# Tuning a minibinder against an Acropora G-protein-signaling modulator

The target is G-protein-signaling modulator 2-like from the coral Acropora, and the sequence used here may be a single domain of it.

Target sequence: MDDKAGKEKASNNRVTDFHSRGELGQAIERHEKDLEIAIEIADQAREGNAYGNLGNAYRLLGNLRRAIEYHEKNLRVAIEIGDRSGEGEAYGNLGCAYDSMGNFLKAIKCHEKYLKIAIEIDDLDGKGRASGGLGNAYDSLGDFRKAIEYHEDALKIAKYKDTPMSPTDKFEGAKPEYSSCVSEDDGVFCREYSKAFSYPETCERGITLKSTTY

The site spans several helices and their connecting loops. It combines the target's hydrophobic Met101, Phe104, Leu105, Ile108 and Leu141 with polar Asn103 and charged Arg65, Lys106, Lys109 and Asp143.

Starting 67-residue minibinder: SEKERNAIILFMLLYKSDKEVFDEVMKFSPETQEEILSEVAEDDDLVSAEEIVAKVKELIAEARAKQ

This is the structural model for those sequences.
């Protein structure tokens, strides 16, 4: 079995192998049925969750427009029911989808909103994901100085979570959300980023923005 | 400022997405450059890099018509 099934040429985190795409299609059918039930019984929390799952599945299939549509619906539901944590996650997922679409401005804005909410509700996992998302968006944009800055912020959060604490100060809710848009580019450029994800690591990179006219 | 940050992001996006369009925007005055990029930054209907490039091309044509 080859671990290269996740190798992506476009760095958009979509799934490309035939078997996994078939399983995504089946997952979409299940989530659509769950959505139908949630609407029928007026369970808005379940409805929002179904939108989030559908958005993630379509993003993995590469249907980024459907992904954005579903994550926007999830966002609206989260706001309507006062779910701040869910609102943050919806912004994070929108940021990932916009990054994959090449709209780095909206990607950055979405991840910034996620970070603001994560700080507001003291969501340590959310702070890490939002900072990682900003790092990825700036990396996609080619602003490697800012990308390194945000990835270092995410690393500081990861080290803080691993710091020994008293029995009464344990980290809570440490489940990773796989809707993260963490890049899987680990080629030559991404070796420093791979070390950052492998902890502990600090990356420094310079980049020259080419301009032919000033 | 937020406007300056957005303009830099859009310039970098254009450079990566369509260098010829980037070069065309750079030919305008800084005031016209800001007008073009602000309209793009404020257009919530633009989802993809391709749509952003297309919108910038429209705005370039409009700006040329005014010259």
């Amino acid at each position: 079995m080859d671990d290269k099934a996740g190798k992506e040429k476009a760095s958009n985190n979509r799934v490309t192998d035939f078997h996994s795409r078939g399983e995504l299609g089946q997952a979409i059918e299940r989530h659509e049925k769950d959505l139908e039930i949630a609407i029928e019984i007026a369970d808005q929390a379940r409805e929002g969750n179904a939108y989030g799952n559908l958005g993630n599945a379509y993003r993995l299939l590469g249907n980024l427009r459907r992904a954005i549509e579903y994550h926007e619906k999830n966002l609206r539901v989260a706001i309507e029911i006062g779910d701040r944590s869910g609102e943050g996650e919806a912004y994070g997922n929108l940021g990932c989808a916009y990054d994959s679409m090449g709209n780095f401005l909206k990607a950055i804005k979405c991840h910034e909103k996620y970070l603001k909410i994560a700080i507001e509700i003291d969501d340590l996992d959310g702070k890490g994901r939002a900072s990682g998302g900003l790092g990825n968006a700036y990396d996609s944009l080619g602003d490697f100085r800012k990308a390194i800055e945000y990835h270092e912020d995410a690393l500081k959060i990861a080290k803080y979570k691993d710091t020994p604490m008293s029995p009464t100060d344990k980290f809570e809710g440490a489940k990773p959300e796989y809707s993260s848009c963490v890049s899987e580019d680990d080629g030559v450029f991404c070796r420093e980023y791979s070390k950052a994800f492998s902890y502990p690591e600090t990356c420094e990179r310079g980049i020259t923005l080419k301009s032919t006219t000033y | 400022s937020e406007k300056e940050r957005n303009a830099i992001i859009l310039f970098m996006l254009l450079y990566k997405s369509d260098k010829e369009v980037f070069d065309e925007v750079m030919k305008f005055s800084p005031e016209t450059q800001e007008e073009i990029l602000s309209e793009v930054a404020e257009d919530d209907d633009l989802v993809s890099a391709e749509e952003i490039v297309a919108k910038v091309k429209e705005l370039i044509a409009e700006a040329r018509a005014k010259q």

The binder meets this site through helix 1, the loop before helix 4, and helix 4 itself. All structures and binding effects here are computed by a predictive model, not measured. Each variant is compared with the parent sequence, the best design so far, and its replacements are dropped unless stated otherwise.

## Helix 1

The first variant is M12K/P30K. Binder Met12 rests against target Leu141, Gly142, Asp143 and Leu209, while Pro30 in helix 3 makes no lasting contact. The pair is predicted to improve binding and is carried forward. The binder shifts, and its Lys12 retains only the contact with target Leu141. A positive charge may suit the neighborhood of target Asp143, but neither replacement can be credited alone.

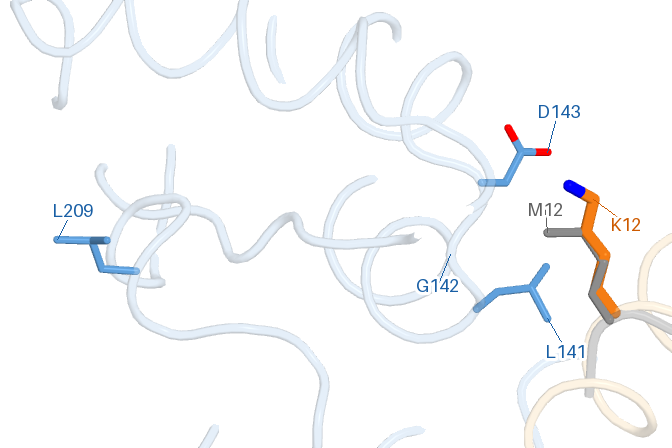
M12K beside target Leu141, Gly142, Asp143 and Leu209, with the old side chain gray, the new one orange and target residues blue. Each close-up shows one of several predicted models, with close polar atoms joined by dashes; a bond that most other predictions lack is treated as absent in the text.

R5E reverses the charge of binder Arg5, which forms a salt bridge with target Glu112. Against the target, it makes for a better predicted binder and joins the parent sequence. The new Glu5 has no regular partner, but binder Asn6 gains a hydrogen bond to target Lys109, which may help offset the lost bridge.

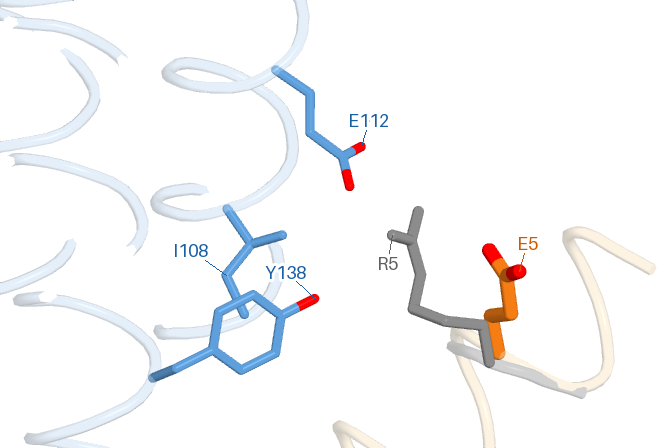
R5E with target Ile108, Glu112 and Tyr138.

## The loop before helix 4

V47E replaces a valine that lies against target Met101 and hydrogen-bonds through its backbone to Asn103. Edited this way, the binder is expected to bind far less strongly. Glu47 keeps those contacts, touches target Tyr98 and pairs with target Arg65, but also approaches target Glu72. Repulsion and the cost of partly burying a charge probably outweigh the new salt bridge.

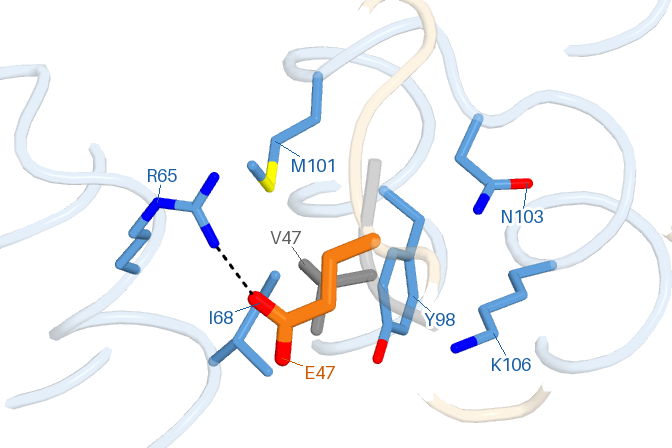
V47E with target Arg65, Tyr98, Met101 and Asn103.

D44E lengthens binder Asp44, whose backbone hydrogen-bonds to target Lys106. In the modelled complex, this variant binds about as favorably as the parent sequence. The bond and the charge both persist, which probably explains the tolerance.

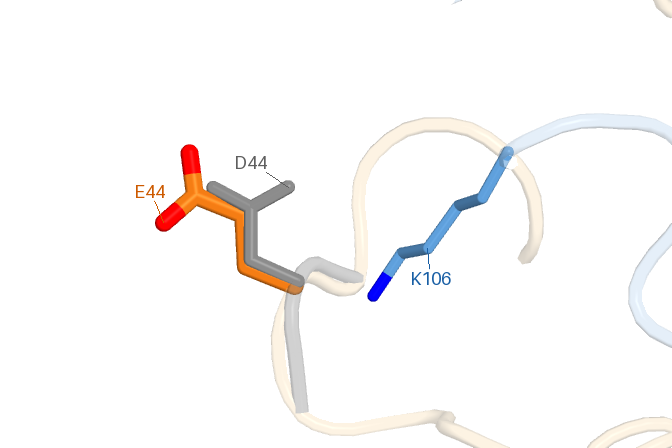
D44E with target Lys106.

## Helix 1 and the supporting scaffold

I9R/L13F alters binder Ile9, which nestles among target Leu105, Ile108 and Leu141, and binder Leu13, which meets target Asn103 and Phe104. Predicted binding worsens sharply. The binder can no longer be placed reliably. Arginine is a plausible misfit in a hydrophobic patch, though the bulkier phenylalanine may contribute.

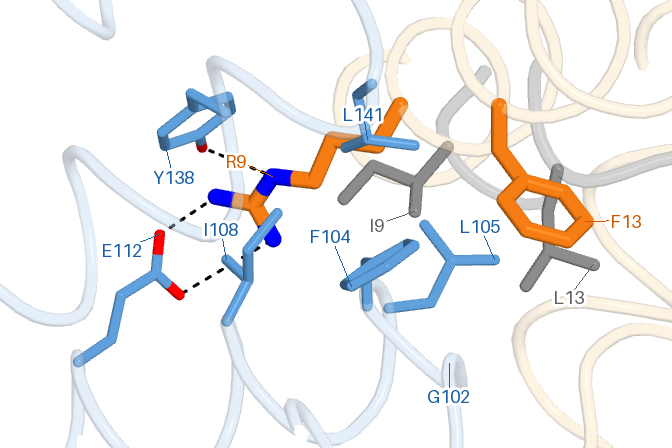
I9R/L13F with target Phe104, Leu105, Ile108 and Leu141.

K16E replaces a lysine that hydrogen-bonds to the backbone of target Ser140. It is predicted to weaken binding greatly, leaving the binder's position uncertain. Glutamate cannot donate a hydrogen bond to a backbone carbonyl as lysine can, so an anchor is probably lost.

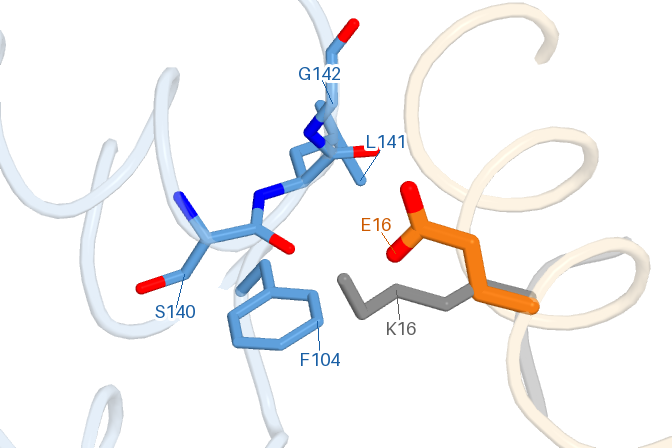
K16E with target Phe104, Ser140 and Leu141.

S38D changes a helix 3 serine with no stable target contact. It makes for an essentially unchanged binder in the prediction. The aspartate also finds no partner, consistent with a position outside the interface.

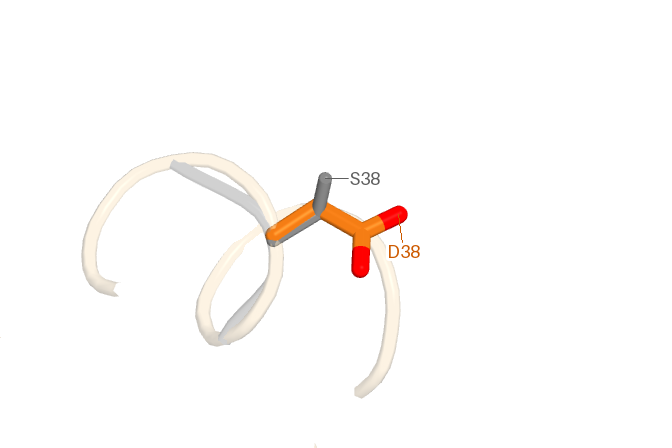
S38D, with no target residue near enough to draw.

E2M/K16F replaces binder Glu2, which pairs with target Lys109, and binder Lys16, the partner of target Ser140. With these replacements, the binder is expected to bind much less strongly. No dependable arrangement emerges. Phenylalanine cannot supply the lysine's hydrogen bond either, although losing the salt bridge may also matter.

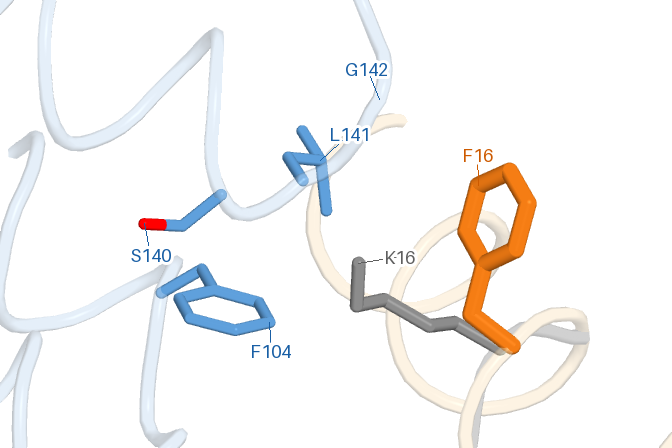
K16F with target Phe104, Ser140 and Leu141.

## The binder's loops

D18N removes the charge from a loop aspartate that does not consistently touch the target. The modelled variant binds about as favorably as the parent sequence. Asn18 is likewise unengaged, suggesting that this charge matters little.

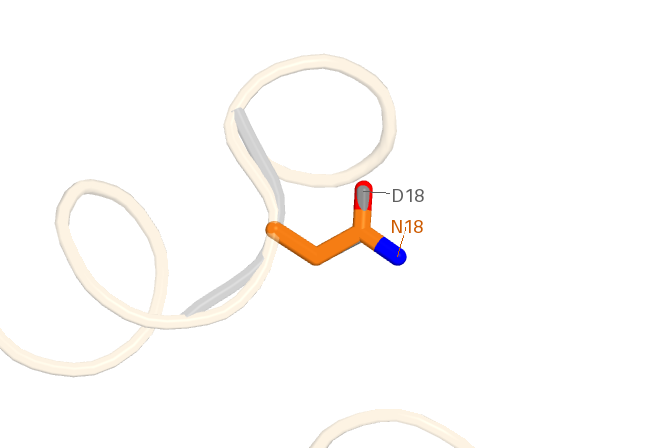
D18N, with no target residue in drawing range.

L46I changes binder Leu46, whose backbone hydrogen-bonds to target Asn103 and Lys106. Computed binding worsens. Ile46 keeps only the bond to Lys106, perhaps because branching close to the backbone alters the loop's shape.

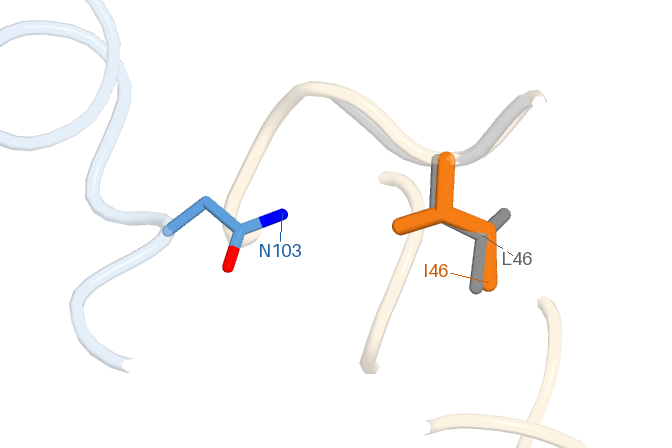
L46I with target Asn103.

## Helix 1 and its neighboring helices

L13S puts a small polar residue where binder Leu13 leans on target Asn103 and Phe104. The replacement improves predicted binding and is kept. Ser13 only grazes target Gly102, Phe104 and Leu141, so the contacts do not explain the gain. A smaller side chain may let its neighbors settle better.

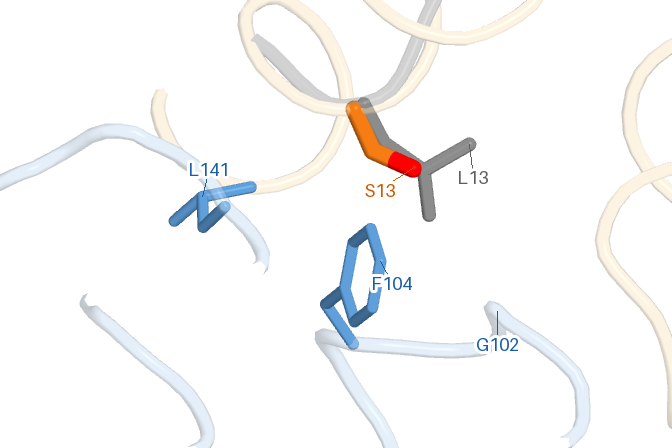
L13S with target Gly102, Phe104 and Leu141.

F22L/S38D changes binder Phe22 in helix 2 and Ser38 in helix 3, neither in sustained contact with the target. The pair makes for a better predicted binder, and both enter the parent sequence. Neither new residue engages the target, leaving the gain unexplained by contacts. S38D alone is neutral in an earlier parent sequence, which points tentatively to F22L, perhaps through internal packing.

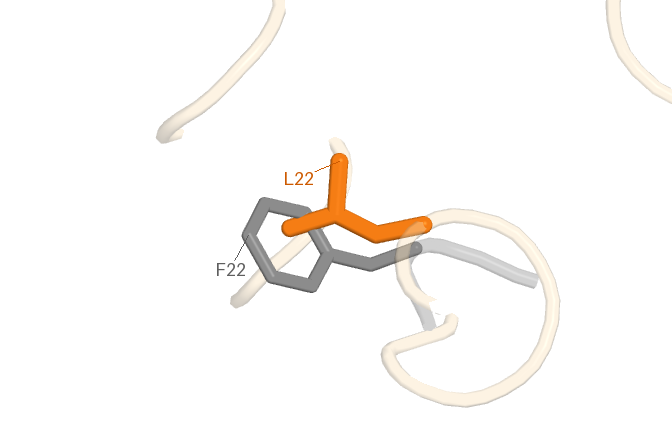
F22L, with no target residue close enough to show.

## Across helix 1, the loop and helix 4

I9D/I52H replaces binder Ile9, on the hydrophobic patch around target Ile108, and binder Ile52, which reaches target Asn103 from helix 4. So edited, the binder is expected to bind far less strongly. Its placement becomes unreliable. Burying aspartate among hydrophobic residues is probably costly, but the histidine's share cannot be separated.

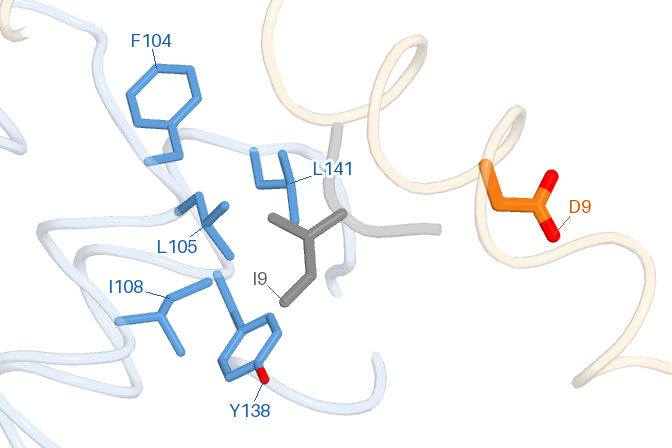
I9D with target Leu105, Ile108 and Leu141.

E2L/D44Y removes two binder acids: Glu2, salt-bridged to target Lys109, and Asp44, bonded through its backbone to target Lys106. In the modelled complex, the variant binds less favorably than the parent sequence. Tyr44 preserves the backbone bond, while Leu2 merely brushes the target's Lys109. The lost bridge is a likely cause, though tyrosine could also contribute.

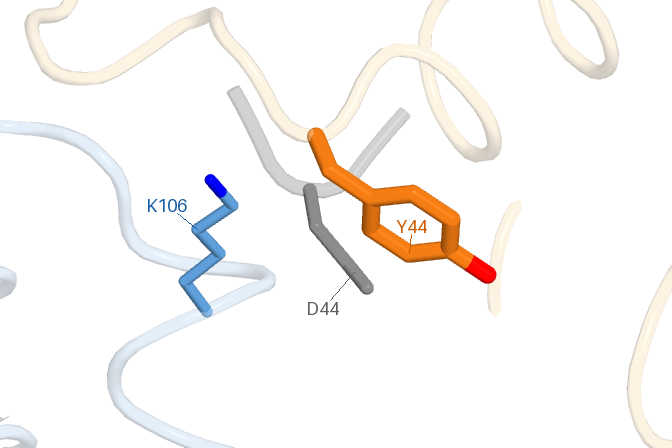
D44Y with target Lys106.

K12T/L46V alters binder Lys12, which by now both touches target Leu141 and forms a salt bridge with Asp143, and binder Leu46, backbone-bonded to target Asn103 and Lys106. Predicted binding worsens markedly. Val46 keeps both bonds, and binder Val47 gains contact with target Tyr98. Thr12 still meets the target's Leu141 but lacks the bridge, and binder Lys16 loses its hold on target Ser140. A loosened helix 1 may be responsible, but neither replacement is tested alone.

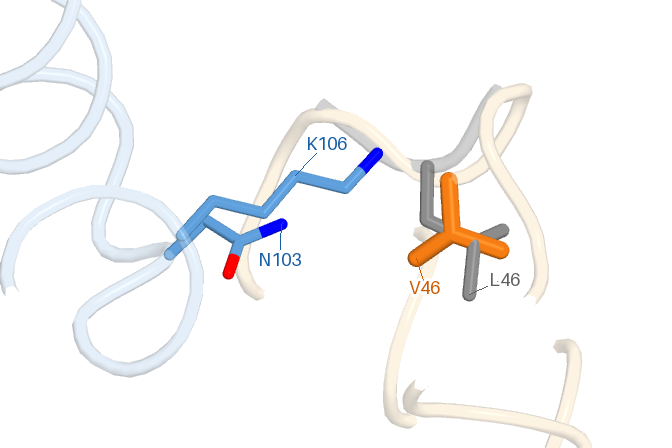
L46V with target Asn103 and Lys106.

I9Q/I52V again changes the binder isoleucines that face the target's hydrophobic patch and Asn103. The pair is predicted to weaken binding severely, and no trustworthy binding geometry results. Even an uncharged polar residue may be unsuitable at position 9, although shortening residue 52 could also cost packing.

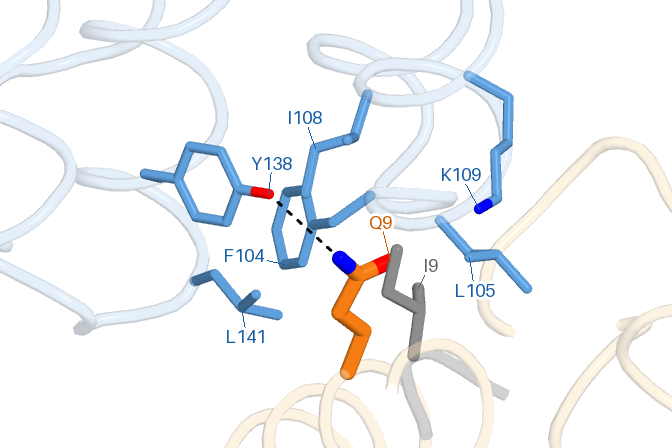
I9Q with target Leu105, Ile108 and Leu141.

D44E/I52Y enlarges binder Asp44, backbone-bonded to target Lys106, and binder Ile52, beside target Asn103. Against the target, this makes for a far worse predicted binder. Both contacts survive, but the binder shifts. Since D44E alone is neutral in an earlier parent sequence, the bulky tyrosine is the likelier cause.

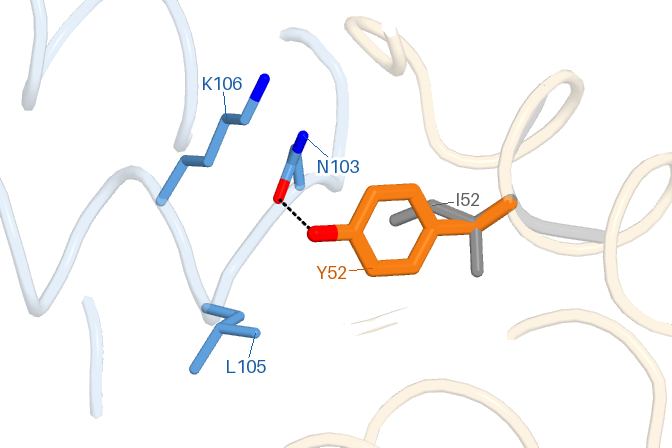
I52Y with target Asn103, Leu105 and Lys106.

## The whole interface

The best design carries R5E/M12K/L13S/F22L/P30K/S38D. It is predicted to bind far better than the starting design, with a confidently modelled interface.

Final sequence: SEKEENAIILFKSLYKSDKEVLDEVMKFSKETQEEILDEVAEDDDLVSAEEIVAKVKELIAEARAKQ

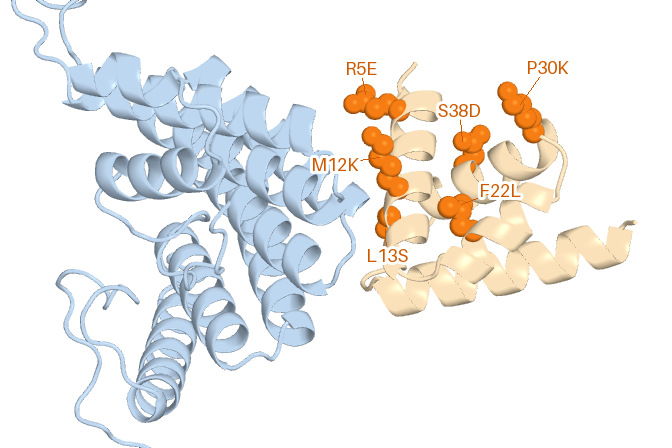
The final complex, with the target pale blue, the binder pale orange and side chains that differ from the start as orange spheres.

On binder helix 1, the predictions favor a hydrophobic center with polar anchors at either end. Binder Ile9 covers target Leu105, Ile108 and Leu141, with binder Leu10 also meeting Leu105. Binder Glu2 and Asn6 engage target Lys109, while binder Lys12 and Lys16 reach target Asp143 and the Ser140 backbone, respectively. Glutamate is preferred to arginine at binder position 5, and small serine to leucine at 13.

Further along, the predictions favor preserving the backbone hydrogen bonds from binder residues 44, 46, 47 and 49 to target Lys106, Asn103 and Met101. Either acid serves at binder position 44, with leucine at 46 and valine at 47. In helix 4, binder Glu51 pairs with target Arg65, and binder Ile52 rests on target Asn103.

The predictions argue against replacing binder Lys16, putting an acid at 47 or adding branching next to the backbone at 46. Polar or charged residues at 9, aromatic residues at 52 and loss of the salt bridges at 2 and 12 also look unfavorable, though that evidence comes from paired replacements.